The target is the bacterial transcriptional regulator MraZ.

Target sequence: MNFGELWGKMAPNGREISPIEVRLGFMGRYEVSVDQAGRVAIPTKFREILLQTYGEEGSHVVLAPIGPRIKVFPVPVWMERVESELMRLSRMNPLADQVFHLFYNKSVAQQLDSQSRVRIPSEMIEELGLGRKVFVTGQKDYMEIWPPEKWREAEEKFTANYEKTLAELFGGRPKQADA

Starting binder sequence: DAQLRFLEALFRAVRDLRDEHADDFTDEDYAFLIDPALFAYDLFADLFETLDEDQREEFEAAAAGVLASFYADYKS

The two are predicted to dock like this:
Amino acid sequence: MNFGELWGKMAPNGREISPIEVRLGFMGRYEVSVDQAGRVAIPTKFREILLQTYGEEGSHVVLAPIGPRIKVFPVPVWMERVESELMRLSRMNPLADQVFHLFYNKSVAQQLDSQSRVRIPSEMIEELGLGRKVFVTGQKDYMEIWPPEKWREAEEKFTANYEKTLAELFGGRPKQADA
Amino acid sequence: DAQLRFLEALFRAVRDLRDEHADDFTDEDYAFLIDPALFAYDLFADLFETLDEDQREEFEAAAAGVLASFYADYKS
Repeated sequence: MNFGELWGKMAPNGREISPIEVRLGFMGRYEVSVDQAGRVAIPTKFREILLQTYGEEGSHVVLAPIGPRIKVFPVPVWMERVESELMRLSRMNPLADQVFHLFYNKSVAQQLDSQSRVRIPSEMIEELGLGRKVFVTGQKDYMEIWPPEKWREAEEKFTANYEKTLAELFGGRPKQADA
Repeated sequence: DAQLRFLEALFRAVRDLRDEHADDFTDEDYAFLIDPALFAYDLFADLFETLDEDQREEFEAAAAGVLASFYADYKS
């Protein structure tokens, strides 16, 4: 038996990711178990995007706790995004600077293991109240890890606020608010 | 409702850039600016809620300035 034939495709159970799926980035919501060591398996499709987009660097991520969830950035995204977006704001506002330094100091770099799992530090698990199940969600160029109940609360609030804000600012508001 | 106010201020900053640059502001420019606006919201909405009115105004102005600087770099 030729072992190369057994491993000629992406494994395990993976299928080759199309160029369109790579361009769409991380999408969707997956329920994943947290093991006793605090490890979370990255969904197969997200792992494939990491490898196709970033190669070997895609095995390195930064876990950054923000509010009720953890943002999980591929290292290339962390370096580009943090330096470009957040550091500019922190330089322009002292309150933003303080929040940014705390955010940065609470962030940790991790490497995916051979089973594509990331370890959440025990301090983050305790601070965020993570149980044995989490949602892993996609945000195009990064992922998030949520307590499920917190994700549902945030989705309801964000959807209501976002839709109202877009309608008022970009779509033109119906005049029925006057009635 | 302080968090909604912050979200509105960020989107208003994007709209103000559109209006200021109406002759060459595109859908791609919107897409470029919305991501950093939503990321700032994610990071700072909870802080913003704790601020007093003067601090909120200062924070909104700083965030609008950052978005304007991103736009300027993007178009250069």

Every structure and binding outcome here comes from computation, not measurement.

## Variant 1

Changing F to H at position 70, in the binder's third helix, should make binding much tighter. F70 rests against the target's S84, E85 and R88. Histidine keeps a ring beside E85 and R88 and adds a hydrogen bond to E85, which probably suits this polar patch better. Elsewhere, the salt bridge to target R69 passes from binder D42 to D46. This variant becomes the current lead.

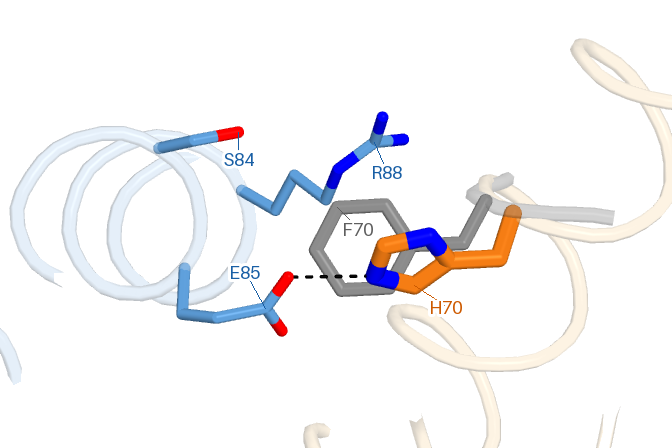
F to H at position 70 beside target S84, E85 and R88, with the old side chain gray, the new one orange and target residues blue. Each close-up shows one of several predicted models, with close polar atoms joined by dashes; the text goes by what most predictions agree on, which may be fewer bonds.

## Variant 2

With D to P at position 35, in the second helix, predicted binding is worse than the current lead's. Binder D35 forms a salt bridge with target R81, whereas proline makes no lasting contact. Losing the charge pair is a likely cause, and D35 stays.

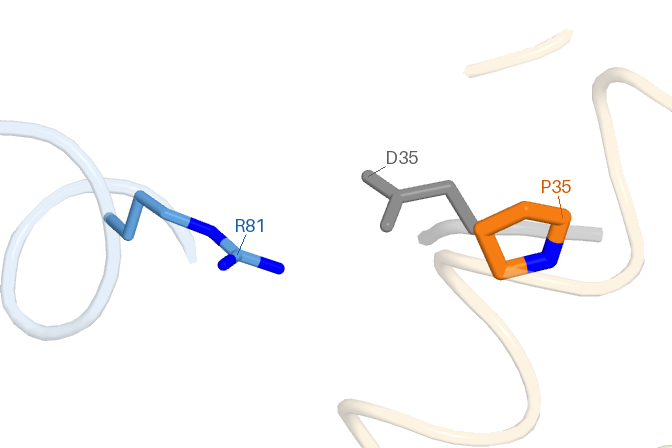
D to P at position 35, with target R81.

## Variant 3

The variant with F to L at position 44, in the second helix, is predicted to underperform the current lead badly. Binder F44 reaches across the target's hydrophobic L86, L89, V99 and F103. The smaller leucine meets only F103, so in this setting it seems to leave the patch underfilled. The edit is dropped.

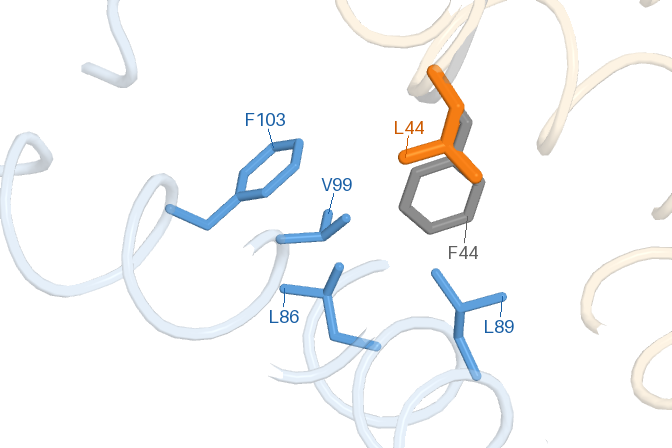
F to L at position 44, with target L86, L89, V99 and F103.

## Variant 4

Swapping L to I at position 38, in the second helix, should weaken binding considerably. Binder L38 only grazes target Y162, and isoleucine has no persistent contact. So small a change does not explain the result, though isoleucine's branching near the backbone may suit the helix less. L38 stays.

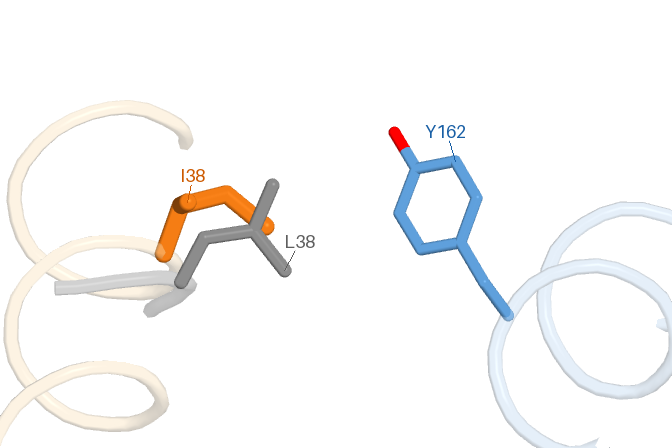
L to I at position 38, with target Y162.

## Variant 5

For A to I at position 62, in the third helix, predicted binding is about equivalent to the current lead's. Binder A62 lies against target M92 and N93, and isoleucine also reaches L89. Meanwhile, the binder's first helix loses contacts with target N161 and Y162, which may offset the gain. The edit is not kept.

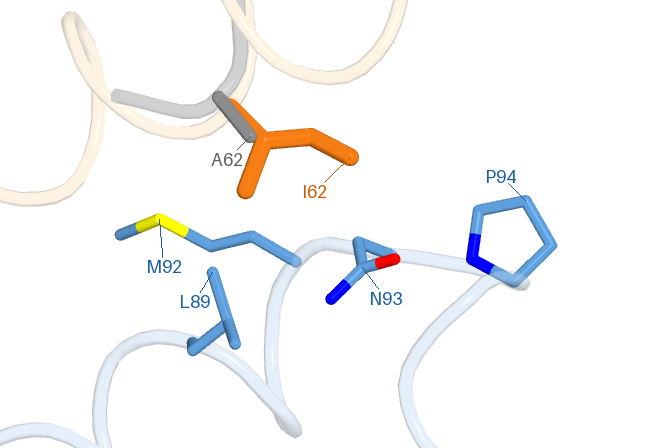
A to I at position 62, with target L89, M92, N93 and P94.

## Variant 6

This variant combines P to R at position 36, F to L at position 44, D to T at position 52 and H to Y at position 70. It is predicted to outperform the current lead.

Binder H70 hydrogen-bonds to target E85. Tyrosine bonds to both the side chain and backbone of E85 and to S84, while still leaning on R88. Binder R36 sits near the like-charged target R81, where proline had no regular contact. Binder L44 touches only target L89, and loop position 52 stays clear of the target with either residue.

The added hydrogen bonds are a plausible source of the gain, but this variant cannot separate the edits. All four carry forward, including the leucine that fared poorly alone.

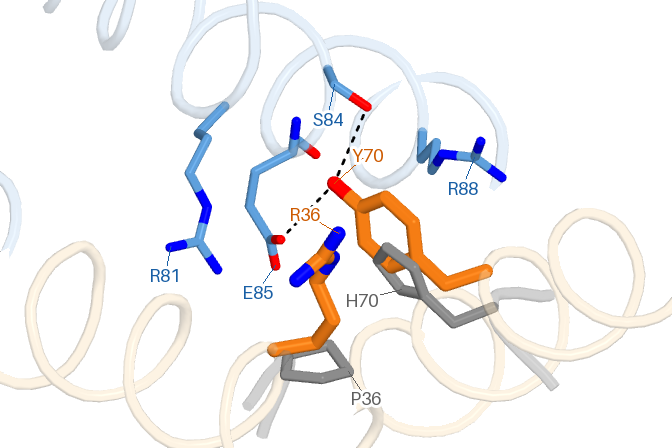
H to Y at position 70 and P to R at position 36, with target R81, S84, E85 and R88.

## Variant 7

Adding Y to R at position 74, in the third helix, should tighten binding. Neither side chain stays in touch with the target. Binder L43 gains contact with target L86, but the contacts offer no direct explanation for the improvement. This becomes the current lead.

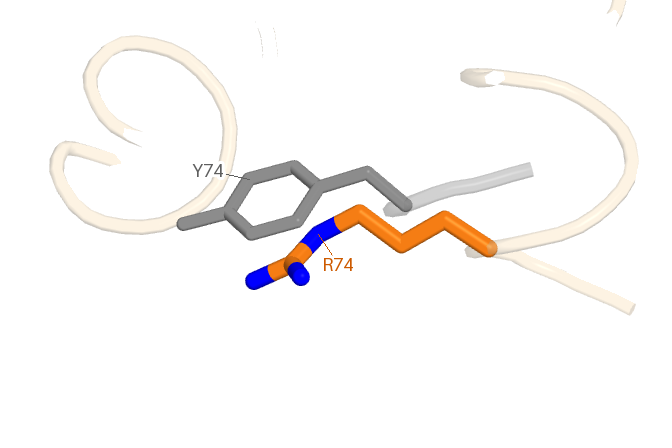
Y to R at position 74, with no target residue close enough to draw.

## Variant 8

With R to A at position 36, the prediction is far worse than for the current lead. Alanine removes the like-charge pairing between binder R36 and target R81, and only brushes that residue. Relieving repulsion would ordinarily help, so the contacts leave this loss unexplained. R36 stays.

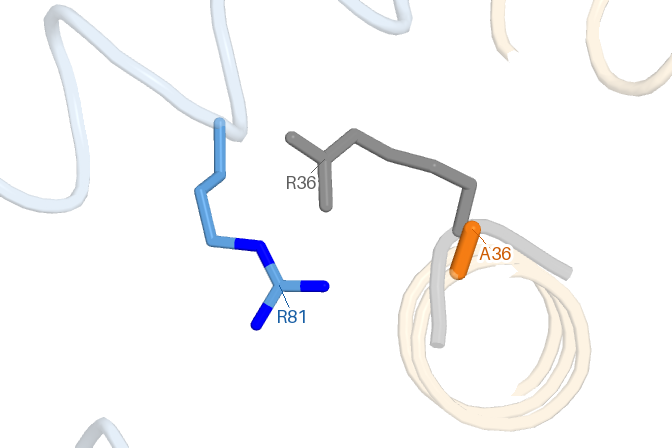
R to A at position 36, with target R81.

## Variant 9

The edits are D to T at position 42, A to Q at position 63, V to I at position 66 and S to W at position 69. The variant's predicted binding falls far short of the current lead's, and it has no reliable placement on the target.

In the current lead, binder D42 has a backbone hydrogen bond with target K71, and binder A63 grazes target L89. Binder V66 sits against target R88 and L89, and binder S69 hydrogen-bonds to R88. Larger side chains may crowd this face of the third helix, but no single edit can be blamed. None is kept.

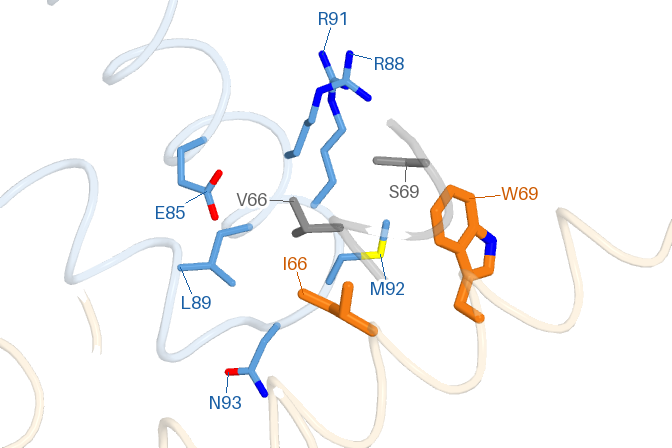
V to I at position 66 and S to W at position 69, laid onto the earlier design's pose, with target E85, R88, L89, R91, M92 and N93.

## Variant 10

Together, R to Y at position 36, L to N at position 43, L to F at position 51 and E to Q at position 58 should make binding much weaker. The modelled arrangement is too uncertain to read new contacts from.

In the current lead, binder L43 nestles among target V82, E85, L86 and F103, a mostly hydrophobic site that polar asparagine probably suits poorly. The other edits alter binder R36 near target R81, binder L51 against target L95, and binder E58 just beside target N93, and any could contribute. All are dropped.

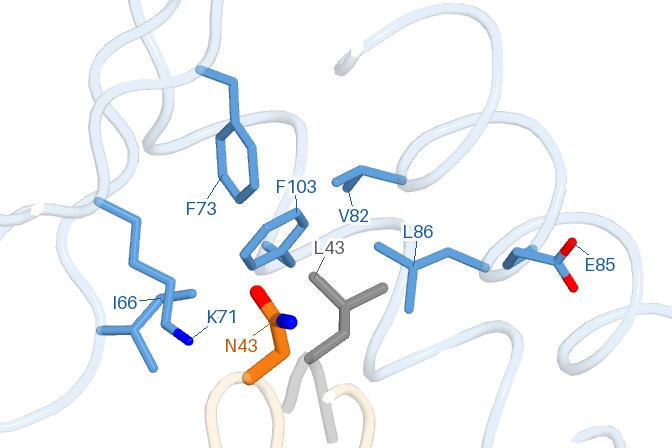
L to N at position 43, with target I66, K71, F73, V82, E85, L86 and F103.

## Variant 11

For V to E at position 66, computed binding is far worse than the current lead's. Valine lies against target R88 and L89. Glutamate gives up L89 and brings a negative charge next to target E85, while binder Y70 loses its hydrogen bonds to S84 and the E85 backbone. Repulsion and disturbance of those bonds likely both matter. V66 stays.

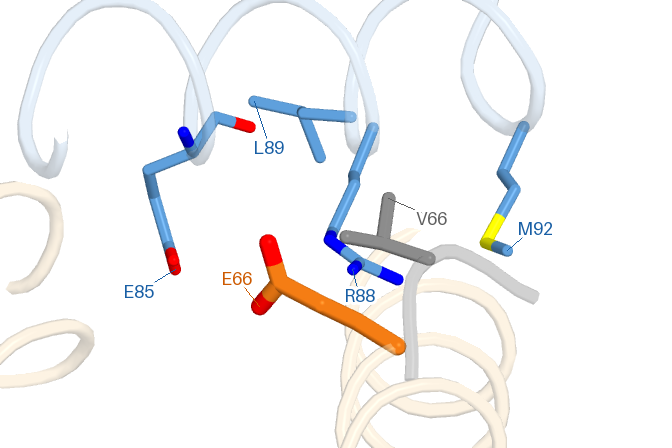
V to E at position 66, with target E85, R88, L89 and M92.

## Variant 12

The variant with D to G at position 35 is expected to underperform the current lead by a wide margin. Like proline, glycine gives up the salt bridge to target R81, and a new one between binder D42 and target K71 does not appear to compensate. Both replacements point to the value of the acid, though both can also unsettle a helix. D35 stays.

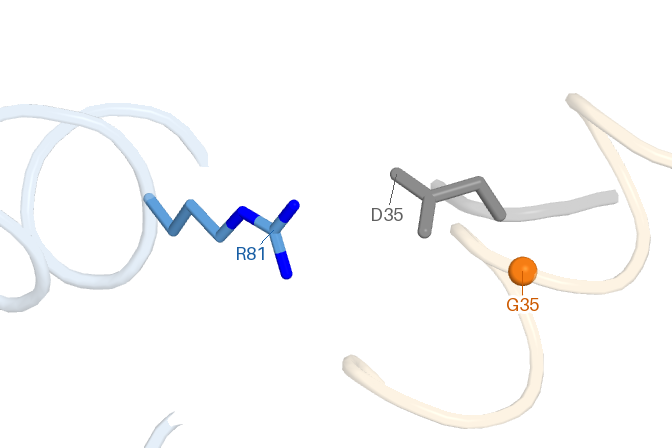
D to G at position 35, with target R81.

## Variant 13

Changing Y to F at position 70 should make binding much weaker. The ring still rests against target S84, E85 and R88, but the hydrogen bonds to S84 and E85 disappear. Only the hydroxyl is removed, so that group appears to be central to tyrosine's advantage. Y70 stays.

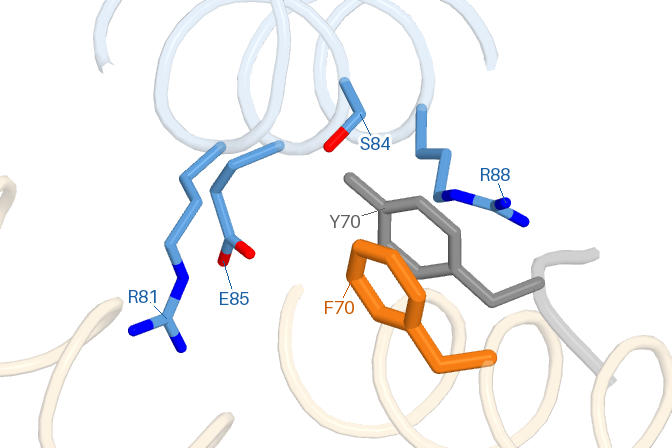
Y to F at position 70, with target R81, S84, E85 and R88.

## Variant 14

With Y to H at position 70, predicted binding is worse than the current lead's. Histidine keeps contact with target R88 and a hydrogen bond to E85, but loses the bonds to S84 and the E85 backbone. The predictions thus order this position tyrosine, then histidine, then phenylalanine, apparently following how well each bonds to the patch. Y70 stays.

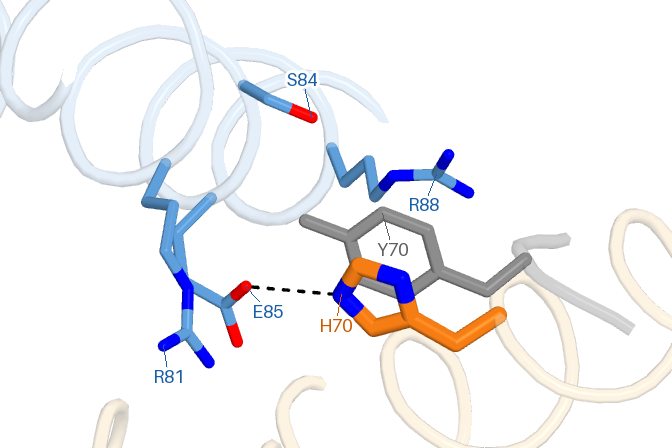
Y to H at position 70, with target R81, S84, E85 and R88.

## Variant 15

This variant carries A to M at position 40, L to Y at position 44, F to Q at position 59 and D to A at position 73. It is predicted to underperform the current lead substantially.

The binder shifts on the target. Position 40 moves from target E85 to L89, and binder Y44 adds target A96 and V99 to its L89 contact. Binder Q59 trades phenylalanine's contact with L89 for a hydrogen bond to target N93, and binder A73 loses the salt bridge to target R88. Binder F39 and L43 both leave target V82. These losses may outweigh the new contacts, although the edits cannot be judged separately. None carries forward.

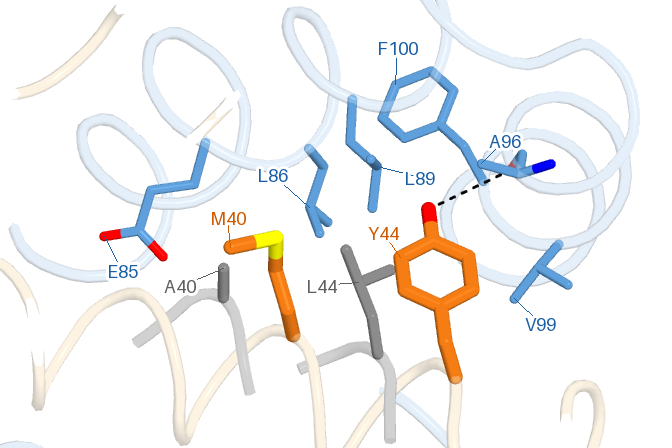
L to Y at position 44 and A to M at position 40, with target E85, L86, L89, A96, V99 and F100.

## What the target wants

The best design overall is variant 7, with a confidently modelled interface and far better predicted binding than the start. It differs from the start by R36, L44, T52, Y70 and R74.

Final binder sequence: DAQLRFLEALFRAVRDLRDEHADDFTDEDYAFLIDRALFAYDLLADLFETLTEDQREEFEAAAAGVLASYYADRKS

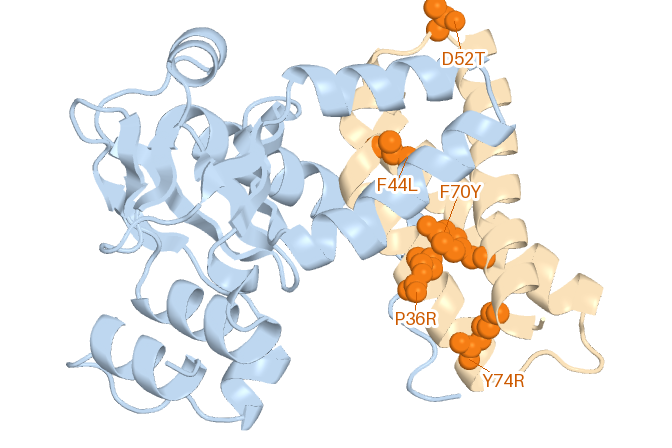
The final complex, with the target pale blue, the binder pale orange and side chains that differ from the start as orange spheres.

The predictions favor a binder whose second and third helices offer hydrophobic side chains alongside well-placed polar groups. Binder F39, L43, L44, L47, L51, F59 and V66 cover a surface that includes target V82, L86, L89, L95, V99 and F103, though most of these binder positions are not tested alone. The clearest preferences are tyrosine at position 70, bonding to target S84 and E85, and aspartate at position 35, pairing with target R81. In the model, binder D46 also pairs with target R69, while binder S69 and D73 hold target R88.

The predictions disfavor removing the acid at position 35, losing hydrogen bonding at position 70, and placing an acid at position 66 beside target E85. Extra bulk at position 62 brings no predicted benefit, and leucine at position 44 fares poorly alone but is tolerated alongside other edits. Binder R36, L38 and R74 are favored over the alternatives tried singly, for reasons their contacts do not reveal.